# Reworking a nanobody interface on a bacterial NUDIX hydrolase, one mutant at a time

The target is a bacterial NUDIX hydrolase, and the binder is a nanobody. Residues are numbered sequentially along each chain.

Target sequence: MQPYQESLFPVSIKGIVQISDKILLLKNEREEWELPGGKLEKGETPEECLIREMYEETQIASSVQGIIDAWLYRIGAKEILIVTYLMKVEPASSQTIKVSHEHKEIGMFSLNEIAELNMPMGYKTSIGRAVGRVINPV

Starting nanobody sequence: QVQLVESGGGLVQSGDSLRLSCTASGRISGLYSVGWYRQAPGKRRELVADIDSDGSLDYADSVKGRFTISRDNTKDTVYLQMNSLKPEDTAVYYCNAIRIWAMLEYWGKGTQVTVSS

Predicted structure:
């Protein structure tokens, strides 16, 4: 009798922040844009993870408004479960957005600009769901 | 940023063994997975073998029982032991690594393996 094997997935928690009709994005080392967020660590809730990651990456204090979606992102032969939340920026932190010492670049983009960004379609889909609009490349 | 450098390729006879090495410029313990792909002339790049950070292994059916992947975290190196080589194993072998949390994939430049009959 073969032992039972569990299916295990890495989980990343991603956040959508909209300020003045623009979406906060980060640029990675491959010159692709992505939503802020990261690895769900043992002992934290998805919301705690996202608030922590947002602060680490941008120094923005934030809170979670609600879940948007979950989807699998394929990288080579691997898959990661992305869980996407809508976020709200705390008023005091919105006065200064500071780039961390990491190599990521911060950008603020309108929905029309996002359609043209070098960014995985899964993120564009999640953003569209958060704002109630389909985002397609022009 | 991670750089991957392959070594150990070459020309061998059918039935021989080779061991490929892939060394990462950063620590491989921080990589979600490291694996080997190969591409023969006129064919698509295909997975050969893969080892995850938790030790989970995956092999292509065509190499199962002949090839063994292993990792040495102290040397930041992943090995592919290739036994009972056949002419159809002739290909460029590429090291691949994934930083899953950054959603990034890295490739080496490849090393040629040629198996003569």
């Amino acid at each position: 009798m073969q032992p039972y094997q569990e299916s295990l997935f890495p989980v990343s928690i991603k956040g959508i922040v909209q300020i003045s009709d623009k979406i906060l994005l980060l640029k990675n080392e491959r010159e692709e844009w992505e939503l802020p967020g990261g690895k769900l660590e043992k002992g934290e809730t998805p919301e705690e993870c996202l608030i922590r990651e947002m602060y680490e990456e941008t120094q923005i204090a934030s809170s979670v408004q609600g879940i948007i979606d979950a989807w699998l992102y394929r990288i080579g032969a691997k898959e990661i479960l992305i869980v996407t939340y809508l976020m709200k920026v705390e008023p005091a932190s919105s006065q200064t957005i500071k780039v961390s010492h990491e190599h990521k670049e911060i950008g603020m983009f309108s929905l029309n600009e996002i359609a043209e960004l070098n960014m995985p379609m899964g993120y564009k889909t999640s953003i569209g769901r958060a704002v109630g609009r389909v985002i397609n490349p022009v | 940023q991670v750089q991957l450098v392959e070594s150990g390729g070459g020309l061998v006879q059918s039935g021989d063994s080779l061991r490929l090495s892939c060394t990462a410029s950063g620590r491989i313990s921080g990589l979600y997975s490291v694996g080997w792909y190969r591409q023969a002339p006129g064919k698509r790049r295909e997975l050969v073998a893969d080892i995850d950070s938790d030790g989970s292994l995956d092999y292509a059916d065509s190499v199962k029982g002949r090839f063994t992947i292993s990792r040495d975290n102290t040397k930041d190196t992943v090995y592919l032991q290739m036994n009972s080589l056949k002419p159809e194993d002739t290909a460029v072998y590429y090291c691949n690594a994934i930083r899953i949390w950054a959603m990034l994939e890295y490739w080496g430049k490849g090393t040629q393996v040629t198996v003569s009959s």

Every structure and every binding outcome below was computed by a prediction model; none was measured.

## M to W at position 103, with E to G at position 105

The first mutant carries two swaps in CDR3, M to W at position 103 and E to G at position 105. The binder bearing them is predicted to stick to the target much worse than the template, which here is the starting design, so the template stays unchanged.

In the template, the binder's M103 packs against the target's Y73 and Y123. E105 lies against the target's I75, and its backbone hydrogen-bonds to the target's R30. The model cannot settle on a placement for the mutant, so its new contacts are unknown. Tryptophan is much bulkier than methionine and glycine has no side chain to offer I75, so either swap could plausibly do harm; the pair does not say which does.

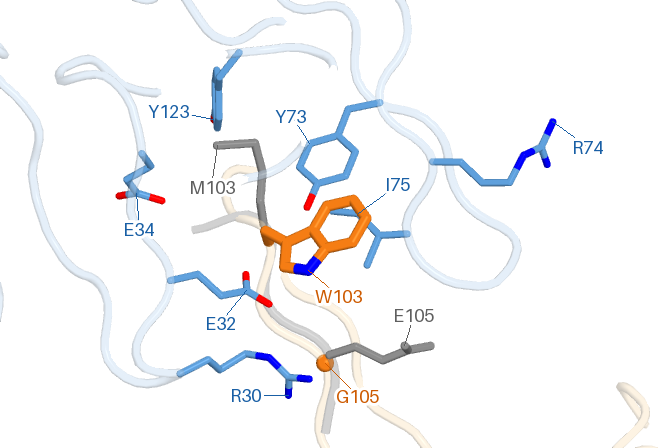
M to W at position 103 and E to G at position 105, laid onto the template's pose, with the old side chains gray, the new ones orange and the target's residues, including Y73, I75 and Y123, blue. The close-ups each come from a single predicted structure, whose polar contacts are dashed; only those that persist from model to model count as bonds in the text.

## W to E at position 101, with A to K at position 102

This mutant pairs W to E at position 101 with A to K at position 102, both in CDR3. Prediction flags it as probably much looser than the template, and neither swap is kept.

W101 of the binder packs on the target's P10, K39 and I80, while A102 only grazes the target's E34. No reliable pose comes back for the mutant. A likely cost is at position 101, where a charged glutamate replaces a large aromatic ring beside P10 and I80. Whether K102 helps or hurts next to the acidic E34 cannot be separated out.

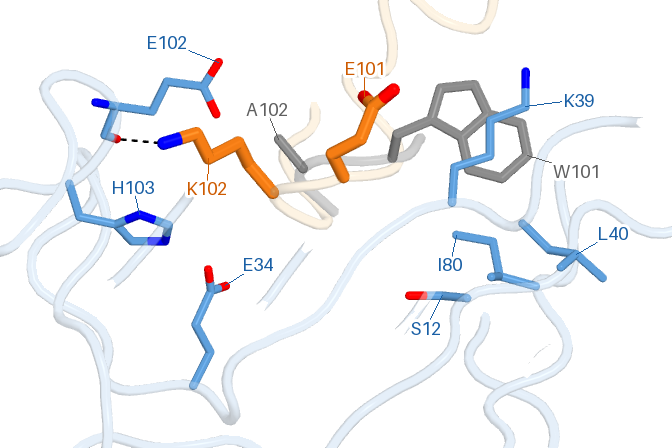
W to E at position 101 and A to K at position 102, near the target's E34, K39 and I80.

## W to Y at position 101, with L to I at position 104

Here the CDR3 swaps are W to Y at position 101 and L to I at position 104. Probably, they leave the binder holding the target more tightly than the template does. Both are carried forward, and the mutant becomes the new template.

The contacts barely explain this. Y101 packs on the target's P10, K39 and I80, just as W101 did, and I104 keeps L104's place against the target's E29 and R30. Both swaps preserve the general character of the side chain: one aromatic for another, one aliphatic for another. With the two made together, neither can yet claim the predicted gain.

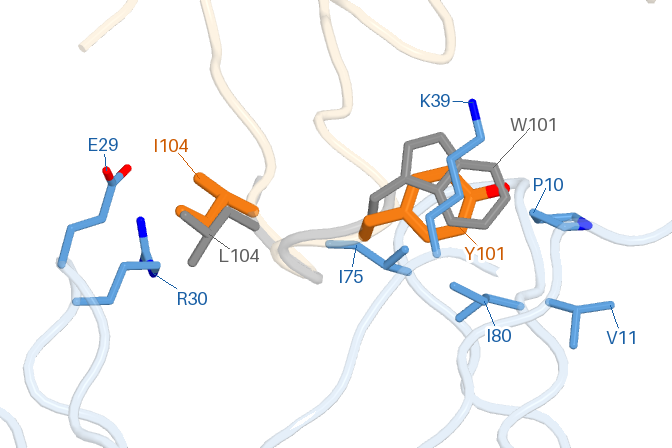
W to Y at position 101 and L to I at position 104, beside the target's P10, E29, R30, K39 and I80.

## Y to W at position 32, with Y to H at position 101

The next mutant changes CDR1 and CDR3 together, with Y to W at position 32 and Y to H at position 101. Per the model, this probably lowers affinity for the target a great deal, and the template stands.

Y32 of the binder sits against the target's P10 and K78, and Y101 against P10, K39 and I80. The two tyrosines therefore share P10. The mutant's own contacts cannot be read, because its predicted pose is not dependable. Histidine is smaller and more polar than tyrosine, which may weaken the packing at position 101, but the larger W32 could be equally to blame.

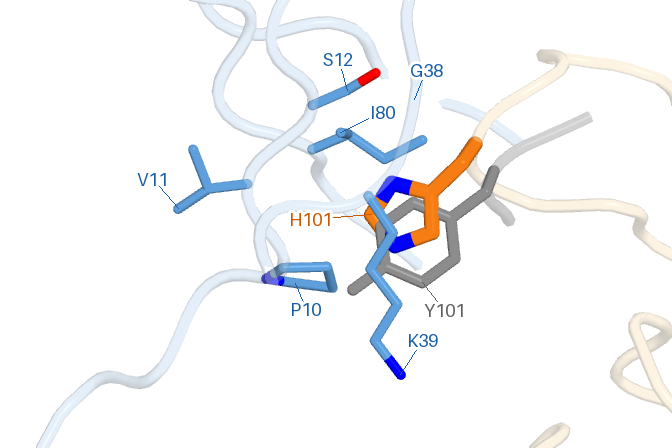
Y to H at position 101, near the target's P10, K39 and I80.

## Y to H at position 32, with I to P at position 104

This mutant has Y to H at position 32 in CDR1 and I to P at position 104 in CDR3. The binder bearing both is predicted to stick to the target much worse than the template, so both are dropped.

The template's Y32 packs on the target's P10 and K78, and its I104 on the target's E29 and R30. Again the model offers no pose worth interpreting. Both replacements are smaller than the residues they displace, so lost packing is a reasonable suspicion, though the two swaps cannot be judged separately.

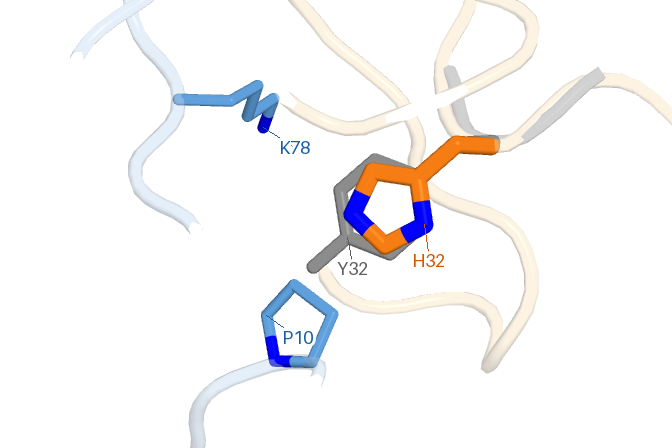
Y to H at position 32, laid onto the template's pose, with the target's P10 and K78.

## Y to W at position 101

A single swap, Y to W at position 101 in CDR3, restores the original tryptophan while leaving I104 in place. The mutant is probably looser than the template, by the model's reckoning, and Y101 is retained.

This time the pose is readable. W101 still packs on the target's P10 and K39 and adds V11 and S12, but it gives up I80. Nearby, the binder's I100 loses its packing on P10. The bulkier ring may be crowding its neighbor. Because this swap stands alone, it supports tyrosine over tryptophan at position 101 when I104 is present.

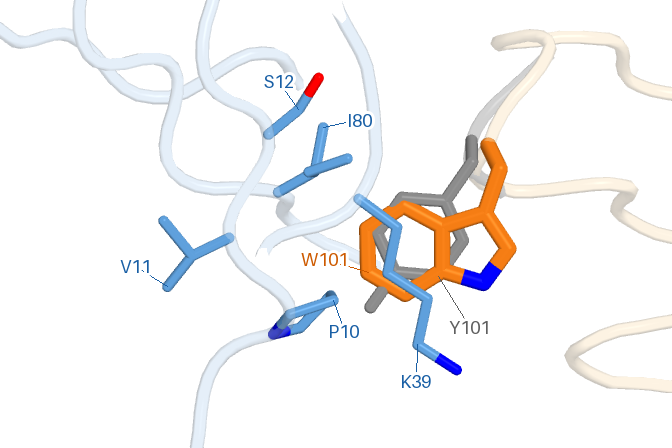
Y to W at position 101, among the target's P10, V11, S12, K39 and I80.

## S to D at position 33, with Y to W at position 101

Now S to D at position 33 in CDR1 joins Y to W at position 101. Probably, the pair leaves the binder holding the target much less tightly, and the template is unchanged.

S33 merely brushes the target's K78, whereas D33 packs on it and forms a salt bridge, as expected of opposite charges. Yet W101 again loses I80, Y32 lets go of both P10 and K78, and M103 releases Y123. Some packing appears elsewhere: Y37 on A77, I100 on K78 and M103 on I80. A new salt bridge evidently does not guarantee a better predicted binder. W101 alone is already predicted to be unfavorable, and D33 has not been tested without it.

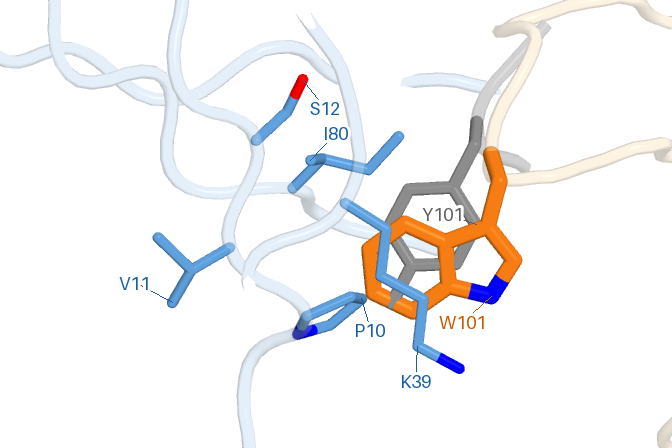
Y to W at position 101, with the target's P10, V11, S12, K39 and I80.

## I to T at position 100

The lone swap here is I to T at position 100, in CDR3. Per the model, it probably lowers affinity for the target sharply, and I100 stays.

In the template, I100 of the binder packs on the target's P10 and I80. Threonine is smaller and carries a polar hydroxyl, so it is likely a poorer partner for these nonpolar neighbors. The mutant's pose is too uncertain to show what T100 would touch, but with only one change made, the predicted loss belongs to this position.

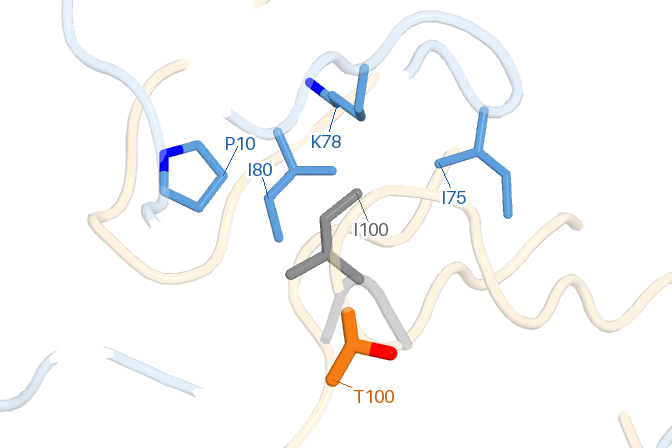
I to T at position 100, laid onto the template's pose, near the target's P10 and I80.

## D to Y at position 50, with D to K at position 52

Two CDR2 swaps come together: D to Y at position 50 and D to K at position 52. The resulting binder is predicted to stick to the target far worse than the template, which is kept.

Both aspartates form salt bridges with the target's K78. Tyrosine has no negative charge to offer, and lysine brings a positive charge toward another positive charge. Losing that electrostatic match is the likely problem, although no trustworthy pose exists to confirm it, and the two positions are not separated here.

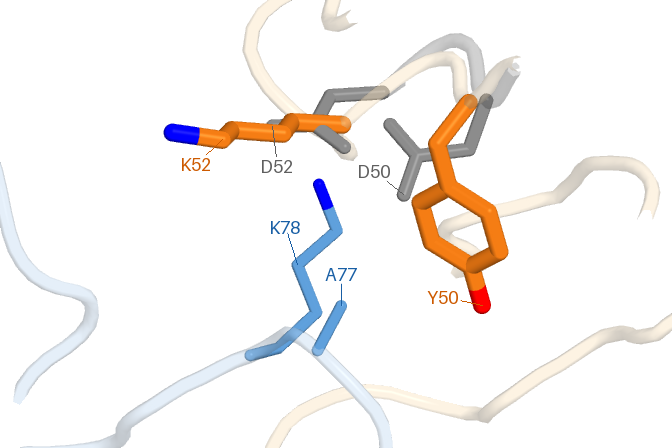
D to Y at position 50 and D to K at position 52, laid onto the template's pose, facing the target's K78.

## E to Q at position 105

This mutant makes one CDR3 swap, E to Q at position 105. It is probably tighter than the template, according to the prediction, so Q105 is carried forward in a new template.

The side chain of E105 packs on the target's I75, and Q105 does the same. The two residues are nearly equal in size, but glutamine is uncharged, which may suit a place against a nonpolar isoleucine better. The binder's L47, a framework residue, also gains packing on the target's A77.

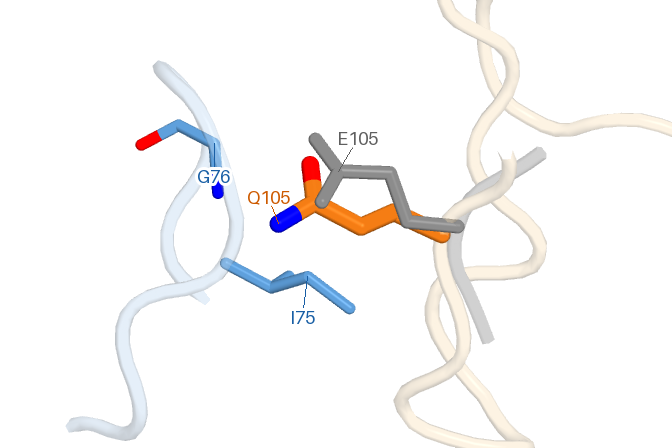
E to Q at position 105, beside the target's I75 and G76.

## D to W at position 50

At position 50 in CDR2, D to W is tested alone. Probably, it leaves the binder holding the target much less tightly, and D50 remains.

D50 makes a salt bridge with the target's K78. Tryptophan is large and uncharged, so it cannot replace that pairing, which is the simplest explanation for the predicted loss. The model places the mutant without conviction, so any new contacts remain unknown. Unlike the earlier CDR2 pair, this swap isolates position 50.

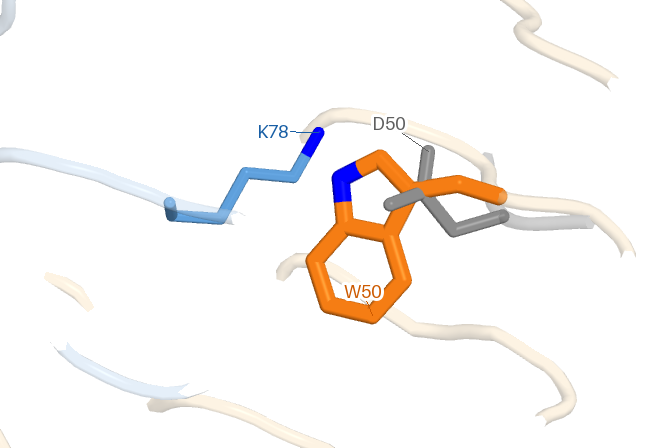
D to W at position 50, laid onto the template's pose, with the target's K78.

## D to L at position 52, with I to N at position 104

This mutant combines D to L at position 52 in CDR2 with I to N at position 104 in CDR3. Per the model, the pair probably lowers affinity for the target by a wide margin, and neither swap is adopted.

D52 forms a salt bridge with the target's K78, and I104 packs on the target's E29 and R30. Leucine cannot keep the charge pairing, and asparagine is more polar than isoleucine, so both sites may suffer. Without a credible pose, or either swap on its own, the blame cannot be divided.

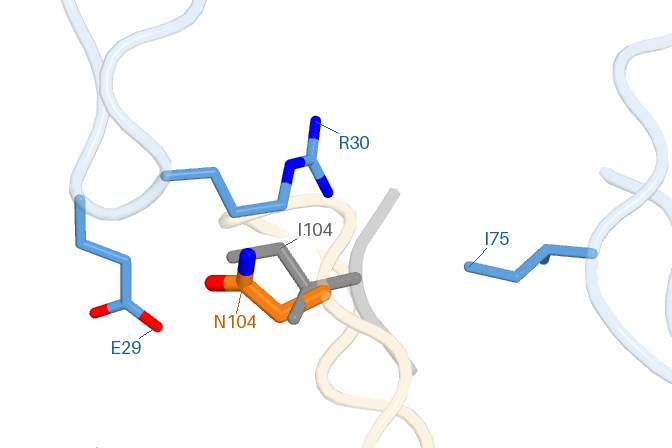
I to N at position 104, laid onto the template's pose, near the target's E29, R30 and I75.

## I to L at position 100

Position 100 in CDR3 returns with a gentler swap, I to L. The binder bearing it is predicted to stick to the target worse than the template, so isoleucine is kept.

L100 packs on the target's P10 and I80, exactly as I100 does. The listed contacts therefore do not explain the drop. The two side chains are equally nonpolar and differ only in where they branch, so the site may be sensitive to shape as well as polarity.

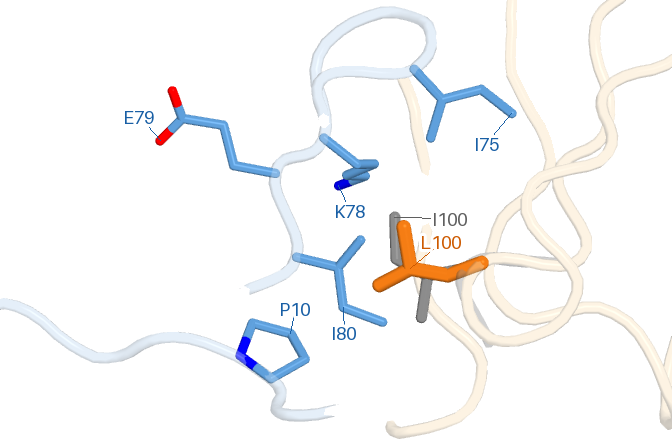
I to L at position 100, with the target's P10, I75, K78 and I80.

## I to Y at position 98, with I to L at position 100

I to Y at position 98 now accompanies I to L at position 100, both in CDR3. The mutant is predicted to be probably much looser than the template, and both isoleucines stay.

Y98 holds on to I98's partners, the target's I75 and K78. L100 reaches I75 and K78 as well as P10 and I80, and M103 gains W71. Against that, Y32 loses P10 and K78, and Y106 loses its hydrogen bond to E29. The larger, more polar tyrosine may be disturbing its surroundings. L100 alone brought a smaller predicted loss, so Y98 probably adds to the damage.

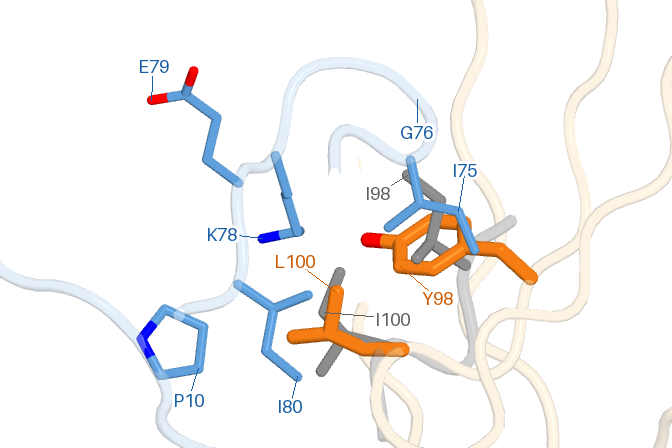
I to Y at position 98 and I to L at position 100, around the target's P10, I75, K78 and I80.

## S to D at position 33, with M to L at position 103

S to D at position 33 in CDR1 reappears, now beside M to L at position 103 in CDR3. Probably, the two leave the binder holding the target more tightly. Both are carried forward into a new template.

D33 packs on the target's K78 and forms a salt bridge with it, where S33 hardly made contact. L103 keeps Y73 and Y123 and adds P120. Y32 trades its packing on P10 and K78 for a hydrogen bond to E29, I100 exchanges P10 for K78, and Y106 gains packing on R30. The added charge pairing is a plausible contributor, but this mutant alone cannot apportion the predicted gain.

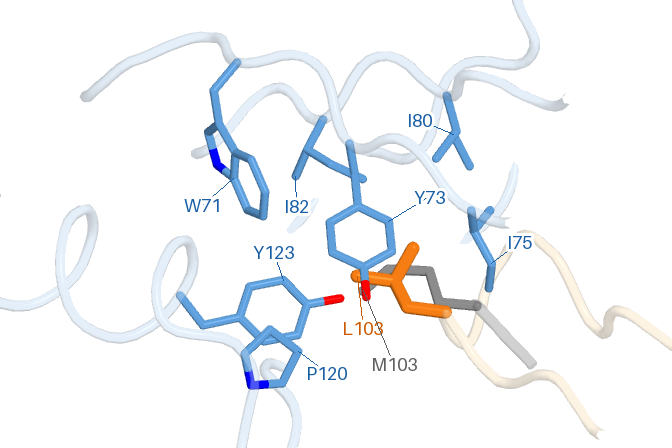
M to L at position 103, near the target's Y73, P120 and Y123.

## Y to G at position 32, with Y to S at position 101

This mutant removes two aromatic side chains, with Y to G at position 32 in CDR1 and Y to S at position 101 in CDR3. Per the model, it probably lowers affinity for the target, and the tyrosines are kept.

G32 has no lasting contact in place of Y32's hydrogen bond to E29. Y101 had packed on P10, V11, K39 and I80; S101 packs on G38 and uses its backbone to hydrogen-bond to K14. The binder's D33 and S53 both gain polar contacts with K39, and I100 regains P10, but Y37 and L47 lose A77. The new polar contacts may not repay the lost aromatic packing, though the pair leaves each swap's share open.

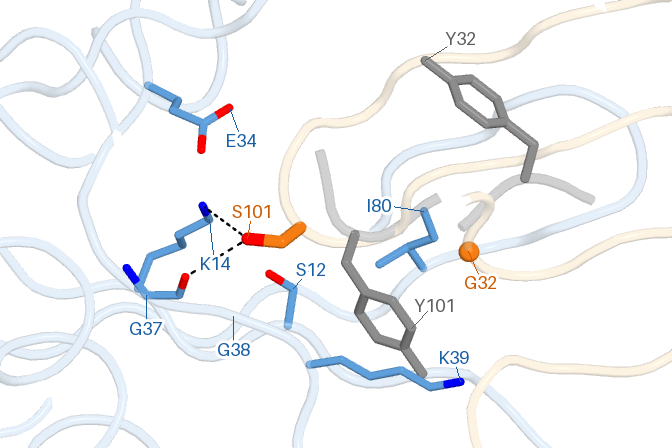
Y to G at position 32 and Y to S at position 101, near the target's K14, G38, K39 and I80.

## L to M at position 103

One swap, L to M at position 103 in CDR3, puts methionine back while D33 remains. The binder bearing it is predicted to stick to the target worse than the template, so L103 stays.

M103 keeps Y73, P120 and Y123 and even adds the target's I82, while the backbone of Q105 gains a hydrogen bond to R30. Contacts increase, yet predicted binding falls, and nothing in them explains why. The swap does isolate position 103: with D33 present, leucine is favored over methionine.

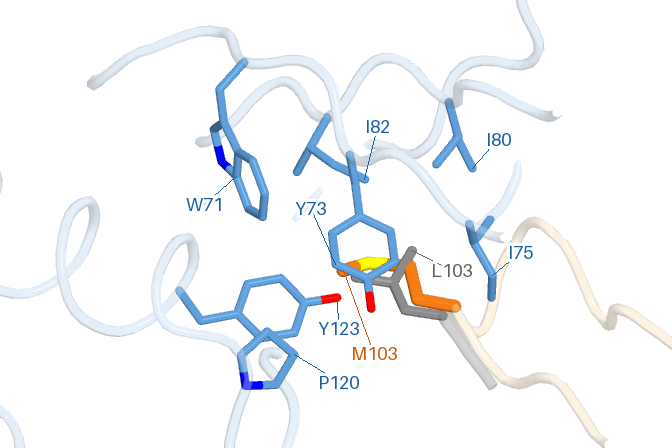
L to M at position 103, among the target's Y73, I82, P120 and Y123.

## The final design

The best design is the last template, carrying D33, Y101, L103, I104 and Q105. It is predicted to bind far better than the starting nanobody.

Final nanobody sequence: QVQLVESGGGLVQSGDSLRLSCTASGRISGLYDVGWYRQAPGKRRELVADIDSDGSLDYADSVKGRFTISRDNTKDTVYLQMNSLKPEDTAVYYCNAIRIYALIQYWGKGTQVTVSS

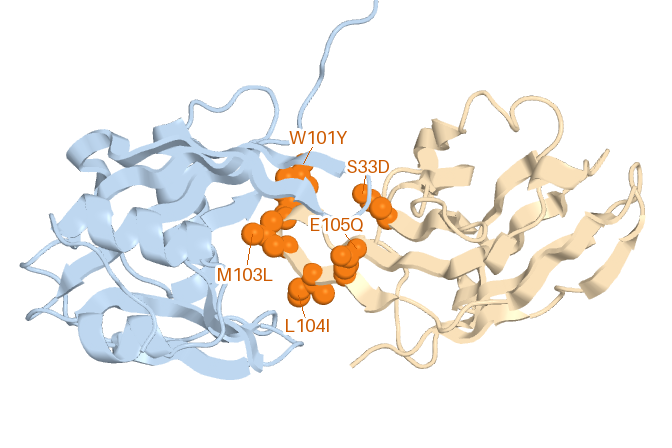
The whole final complex, with the target pale blue, the binder pale orange and the side chains that differ from the start shown as orange spheres.

## What this target wants from a binder

The predictions favor negative charge facing the target's K78. D50 has the clearest support, since replacing it alone is predicted to be very costly. D52 is less certain, because its swaps always had partners. D33 adds a salt bridge to K78, but its own contribution was never isolated.

CDR3 supplies most of the packing. Position 100 favors isoleucine: leucine is predicted to be worse and the more polar threonine much worse. Position 101 favors tyrosine over tryptophan, while glutamate, histidine and serine fared poorly only in company. Position 103 favors leucine over methionine beside Y73, P120 and Y123. At position 105, uncharged glutamine is favored over glutamate against I75.

Other preferences are more tentative. Isoleucine at positions 98 and 104, and tyrosine at position 32, belong to the best design, but their alternatives were tested only in pairs. R99, which forms a salt bridge with E29, was never varied, so keeping it is simply the cautious choice.

The predictions advise against removing the acid at position 50, putting a polar side chain at position 100, or enlarging position 101 to tryptophan. They also warn against counting contacts: a mutant can gain them and still be predicted to bind less well.